# Mutational analysis of a minibinder against cytochrome c

The target is cytochrome c from *Geoanaerobacter pelophilus*.

Target sequence: MLNNATIGTAADTVSIERGKVLFESTKLGKSGKSCATCHPGGKKLEWAGTFDDEKLEEITNRCIQKALQGQPLKEGSDDLKSLTMYLKTFAGPN

Starting binder sequence: NELEELFPGASAFLVEMAKELVKMIPETRREIRTSSDREERRRLRRKLRRLIRTLREILREMRQ

Predicted structure:
């Protein structure tokens, strides 16, 4: 039996796993590409940790719009937070 | 803008990070000048060095 923690947590939580799904998704925009298409293995993301969370979210949304031809993810959403959390896993210590 | 014109094949993520760093560096210099707290100035100077290094590295990567 599914309980609230299982359903709600998986669907309504910020997580690295949720971020990875978005990073690999070709559905963020119209380009047919994903973040992983341009950043295989996290290449060129080494500096993501330089920015606080708000700035990284803004940068990420600009890239969704410009590189993937997509709409920005909602400010403060679990999707945007999860995606930026995943991006930071490729960064070194800052 | 000028960064995109100078580096026409560069990743959009690199360009956007560089744009933000170009804004943050003078802001951080201003914060250092106006801070009266020695510990805050020390932290801000470390931040400034990191921002400058990061910008330099990103610009180098964009040239490829």
């Amino acid at each position: 039996m599914l309980n609230n923690a299982t359903i709600g947590t998986a669907a309504d939580t910020v997580s690295i796993e949720r971020g990875k799904v978005l990073f690999e998704s070709t559905k963020l925009g119209k380009s047919g590409k994903s973040c992983a298409t341009c950043h295989p293995g996290g290449k060129k993301l080494e500096w993501a940790g330089t920015f606080d969370d708000e700035k990284l979210e803004e940068i990420t949304n600009r890239c969704i719009q410009k590189a993937l031809q997509g709409q920005p993810l909602k400010e403060g959403s679990d999707d945007l937070k999860s995606l930026t959390m995943y991006l930071k896993t490729f960064a070194g210590p800052n | 803008n000028e960064l995109e014109e100078l580096f026409p094949g560069a990743s959009a993520f690199l360009v956007e990070m560089a744009k933000e760093l170009v804004k943050m560096i003078p802001e951080t210099r201003r914060e250092i000048r106006t801070s009266s707290d020695r510990e805050e100035r020390r932290r801000l100077r470390r931040k400034l060095r990191r921002l400058i290094r990061t910008l330099r590295e990103i610009l180098r990567e964009m040239r490829q």

Every structure and binding effect described here is a computational prediction rather than a measurement.

## L14S and L51T

Applied to the starting binder, L14S and L51T are predicted to be detrimental to binding. Binder L14, in helix 2, rests against target K44 and W47, while L51, in helix 3, only grazes target T50. Neither smaller, polar replacement keeps a stable contact. Lost nonpolar surface beside W47 is a plausible cause, although the two mutations cannot be separated.

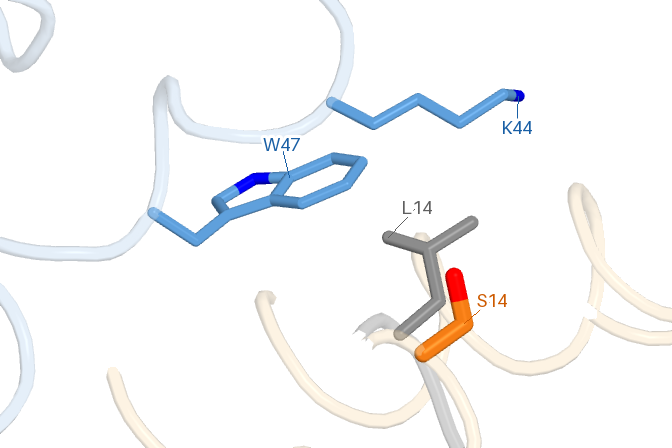
L14S near target K44 and W47, with the old side chain in gray, the new one in orange and target residues in blue. Dashes in these pictures mark polar contacts in a single prediction; the description keeps to bonds found in a majority of the models.

## F13A and L51Y

Together, F13A and L51Y probably make no real difference to affinity. Binder F13, in helix 2, lies against target H39, L45, L56, I59, C63 and L87, and alanine only brushes the edge of this largely hydrophobic patch. Tyrosine at binder position 51, however, meets target T50 more fully than leucine does. A gain there may offset a loss at position 13. The starting sequence remains the working design.

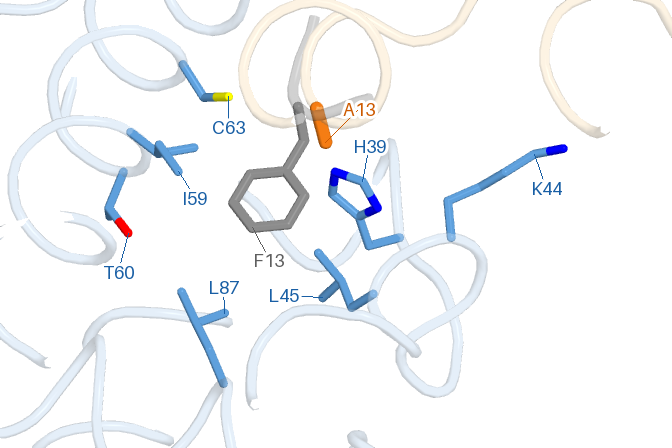
F13A amid target H39, K44, L45, I59, T60, C63 and L87.

## E20A and T54A

The predicted affinity of the E20A/T54A variant stays about level with the working design, and neither mutation is kept. In binder helix 2, A20 retains contact with target F51, K55 and I59 but gives up the glutamate's salt bridges to K55 and R62. It also removes a negative charge from beside target E58, which may compensate. In helix 3, A54 only skims target W47 and T50, with no evident net penalty.

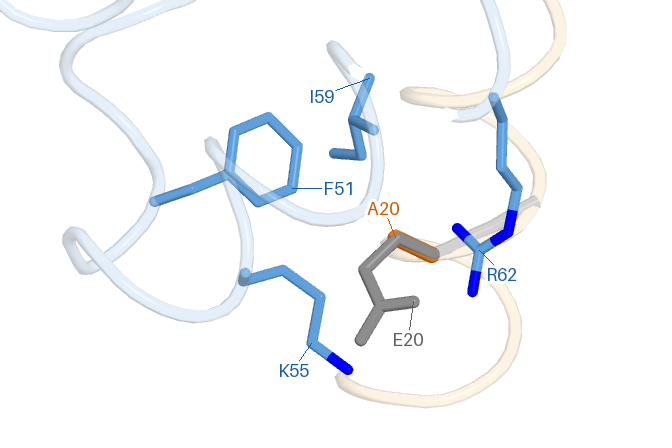
E20A beside target F51, K55, I59 and R62.

## E4R and E57L

The model estimates that E4R with E57L diminishes binding. Arginine in binder helix 1 forfeits the salt bridge from E4 to target K66. Leucine in helix 3 still leans on target W47 but cannot accept the hydrogen bond that E57 does. Binder F13 also loses touch with target L56. Either missing polar interaction could contribute to the decline.

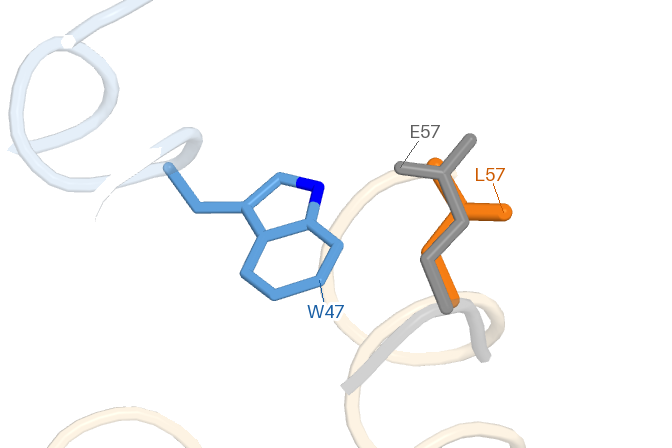
E57L next to target W47.

## F13A and E57Q

The model suggests that F13A with E57Q greatly hinders recognition of the target. Binder Q57 preserves both the packing and the hydrogen bond with target W47, whereas A13 is left with marginal contact to target H39 and C63. The missing phenyl ring is the likelier cause, this time without Y51 to compensate, though removing the charge at position 57 may also matter.

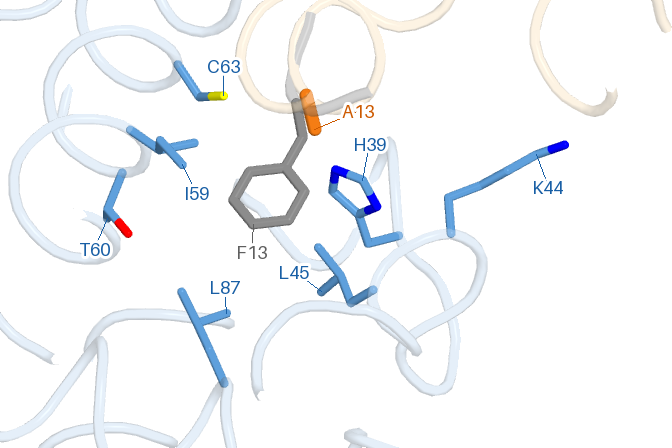
F13A with target H39, K44, L45, I59, T60, C63 and L87.

## A12V and T54N

The sequence containing A12V and T54N is predicted to bind more tightly, and it becomes the working design. In binder helix 2, A12 scarcely reaches target C63 and A67, while the branched valine settles against both and against K66. Binder N54 stays beside target W47 and replaces threonine's packing against T50 with a hydrogen bond. Added nonpolar contact and a well-placed amide could each help, and binder E16 loses its contact with target C63 without erasing the gain.

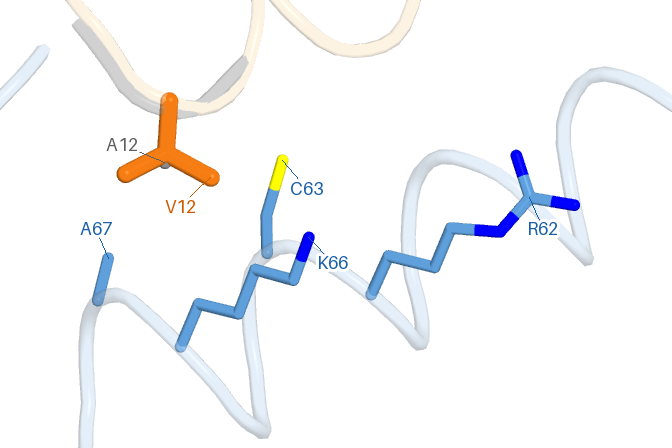
A12V beside target R62, C63, K66 and A67.

## F13K and L14F

Introduced together, F13K and L14F are predicted to be severely detrimental to binding. The model cannot place this variant on the target with confidence, so its contacts cannot be interpreted. Lysine would bring a charge to the hydrophobic patch around target L45 and I59, and phenylalanine would demand more room beside target K44 and W47. Either could destabilize the complex.

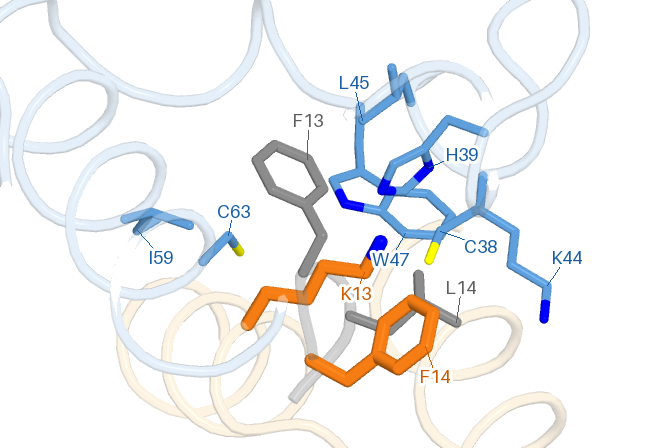
F13K and L14F with target C38, H39, K44, L45, W47, I59 and C63.

## S11P and L51Y

S11P with L51Y probably brings a gain in affinity, and both are carried forward. Binder Y51 lies against target T50 and F51, extending the interface beyond leucine's reach. P11 has only glancing contact with target K44 but may stiffen the binder loop before helix 2. Elsewhere, binder F13 exchanges target L56 for A48, M17 gains T50, and E20 makes a salt bridge with R62. A useful tyrosine would fit the earlier F13A/L51Y result, although it is not isolated here.

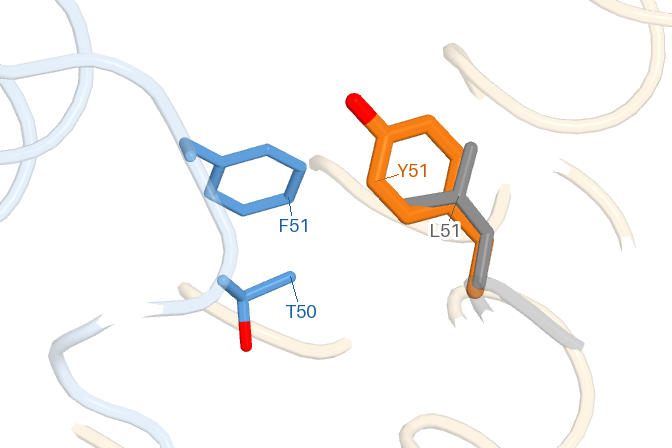
L51Y next to target T50 and F51.

## F13L and E16R

The computed affinity of the F13L/E16R variant sinks far below that of the working design. Binder L13 keeps target H39, L45 and C63 but falls short of A48 and I59. In the same helix, R16 trades salt bridges with target R62 and K66 for a positive charge close to R62, and the bridge from binder E4 to K66 also disappears. Poorer filling and electrostatic repulsion may both be involved.

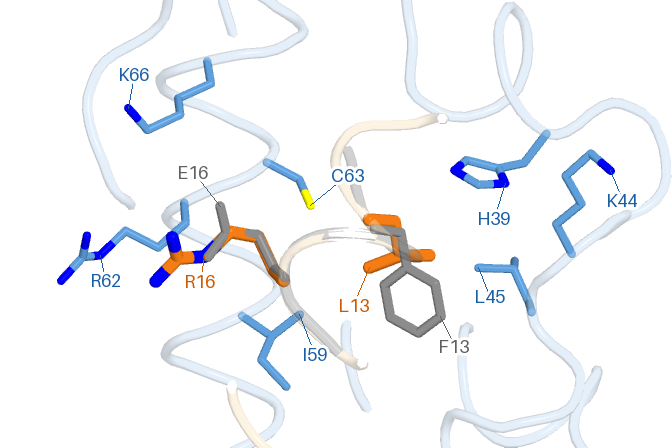
F13L and E16R with target H39, K44, L45, I59, R62, C63 and K66.

## F13R and L21E

The model estimates that F13R with L21E sharply diminishes binding, and it finds no reliable bound arrangement. Both mutations put charges on the nonpolar face of binder helix 2, where F13 meets the patch around target L45 and I59, and L21 meets target F51. The cost of burying charged groups is a reasonable explanation.

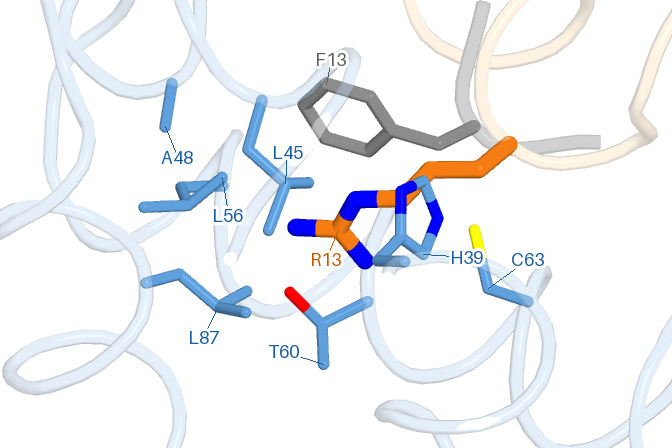
F13R, with the variant superimposed on the earlier design's pose, near target H39, L45, A48, L56, T60, C63 and L87.

## L14F and R50F

The model suggests that L14F with R50F strongly hinders recognition. Binder F14 touches the same target residues as leucine, K44 and W47. In helix 3, F50 rests on target T50 but cannot replace the arginine's hydrogen bond to its backbone. Binder M17 and Y51 lose contact with target T50 and F51, respectively. The added rings may disturb the fit, despite some new contacts elsewhere.

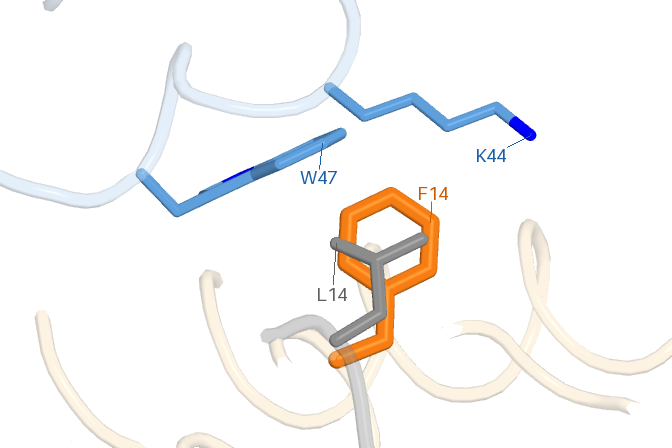
L14F beside target K44 and W47.

## M17F and E57L

The sequence containing M17F and E57L is predicted to bind more loosely. Binder M17, in helix 2, sits among target W47, T50, F51 and I59. Phenylalanine gains L45 and A48 but loses T50, while binder Y51 parts from target F51. L57 again lacks the hydrogen bond to target W47. Both E57L variants decline, which hints that this bond matters and leaves the effect of F17 unresolved.

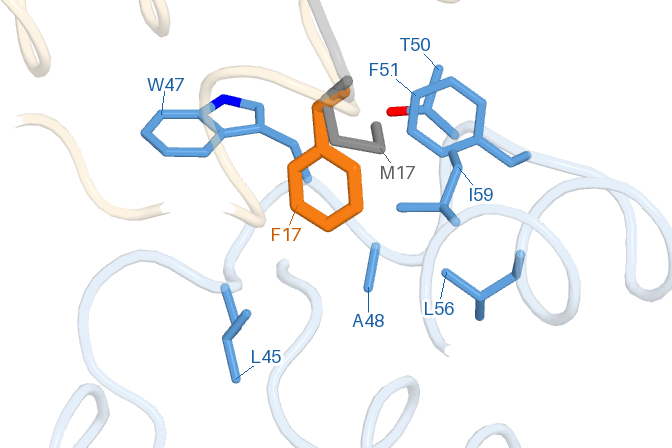
M17F among target L45, W47, A48, T50, F51, L56 and I59.

## Y51R and N54D

In combination, Y51R and N54D are predicted to be highly detrimental to binding. Binder R51 makes no persistent contact where tyrosine covers target T50 and F51. D54 keeps the asparagine's contact with target W47 and hydrogen bond to T50. The lost ring is the more visible explanation, but placing a carboxylate at the interface could carry its own cost.

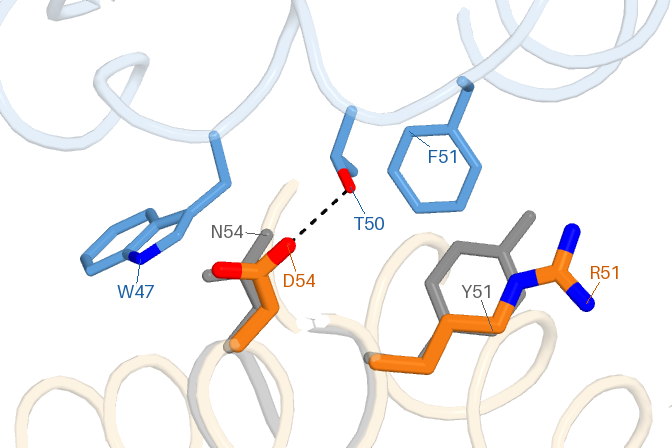
N54D and Y51R near target W47, T50 and F51.

## L21V and I58L

L21V with I58L probably causes a large loss in affinity. Binder V21 still touches target F51, and L58, in helix 3, still touches W47, so the direct contacts do not explain the result. Binder F13, M17 and Y51 lose target A48, T50 and F51, respectively, suggesting that even conservative changes in shape can shift the helices.

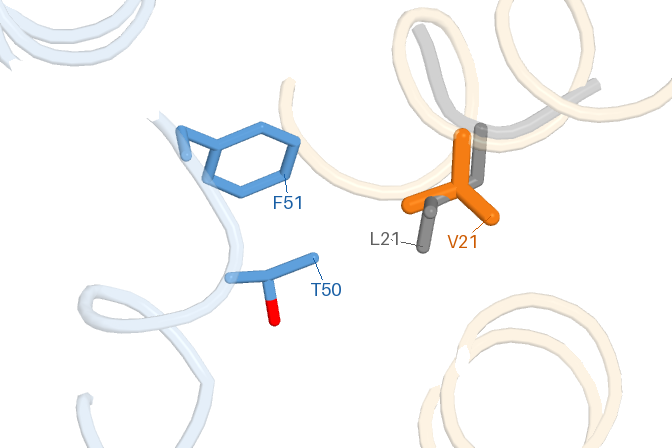
L21V near target T50 and F51.

## P11Y and E61W

The predicted affinity of the P11Y/E61W variant falls well below that of the working design. Binder Y11 has no stable target contact and lacks proline's backbone constraint. Near the end of helix 3, W61 remains against target K44 and W47 but sacrifices the salt bridge to K44. The bridges from binder E4 to target K66 and from E20 to R62 also vanish, so weaker charge pairing may contribute.

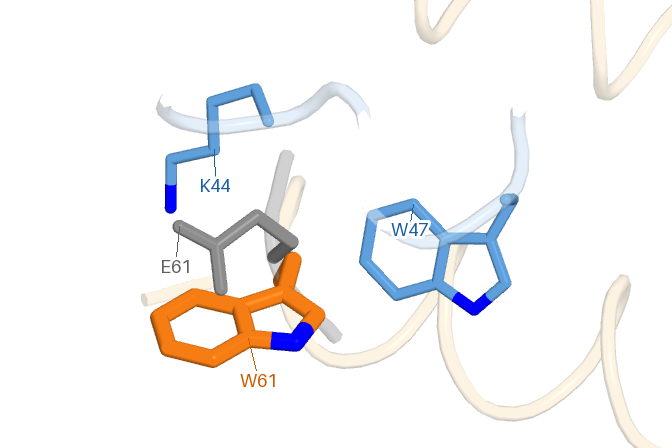
E61W beside target K44 and W47.

## Y51D and M62L

The model estimates that Y51D with M62L greatly diminishes binding. Binder D51 only grazes target T50 and no longer reaches F51, and binder M17 also loses T50. Neither residue at binder position 62 makes lasting contact with the target. The loss of tyrosine is therefore the likelier cause, although M62L could affect the binder's own fold.

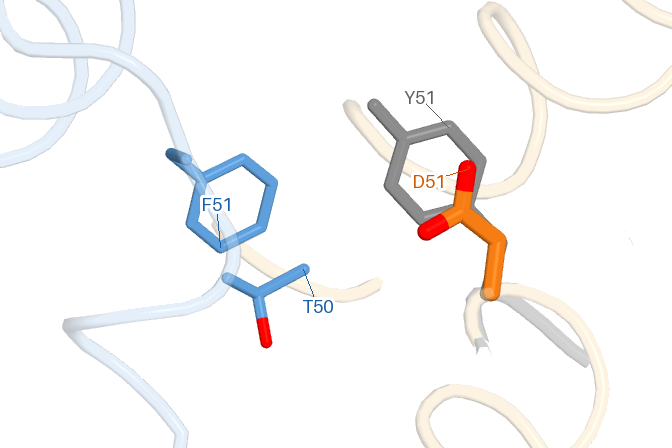
Y51D near target T50 and F51.

## The resulting design

The best design carries S11P, A12V, L51Y and T54N. It is predicted to bind far better than the starting sequence, with a confidently modelled interface.

Final binder sequence: NELEELFPGAPVFLVEMAKELVKMIPETRREIRTSSDREERRRLRRKLRRYIRNLREILREMRQ

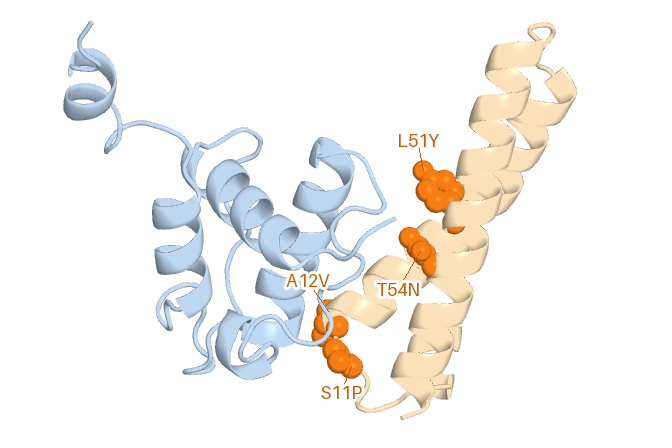
The final complex, with the target in pale blue, the binder in pale orange and side chains that differ from the start as orange spheres.

## What the predictions favor against this target

Because all mutations come in pairs, the preferences at individual positions are inferences. The predictions favor a nonpolar face on binder helix 2, with phenylalanine at position 13 against target H39, L45, A48, I59 and C63, and valine at 12 against C63, K66 and A67. Binder L14, M17, L21, M24 and I58 complete the packing around target W47 and F51. Tyrosine at binder position 51 extends it over target T50 and F51, and proline at 11 accompanies that gain.

Around this core, the predictions favor binder glutamates facing the target's basic residues: E4 with K66, E16 with R62 and K66, and E61 with K44. Binder E20 appears more dispensable. They also favor retaining the hydrogen bonds from binder R50 and N54 to target T50, and from E57 to target W47.

The changes to avoid are charges at binder positions 13, 21 and 51, a smaller side chain at 13, and reversed charges opposite target R62 and K66. Extra bulk is not reliably helpful, since variants with new aromatic rings at binder positions 14, 17, 50 or 61 all have lower predicted affinity.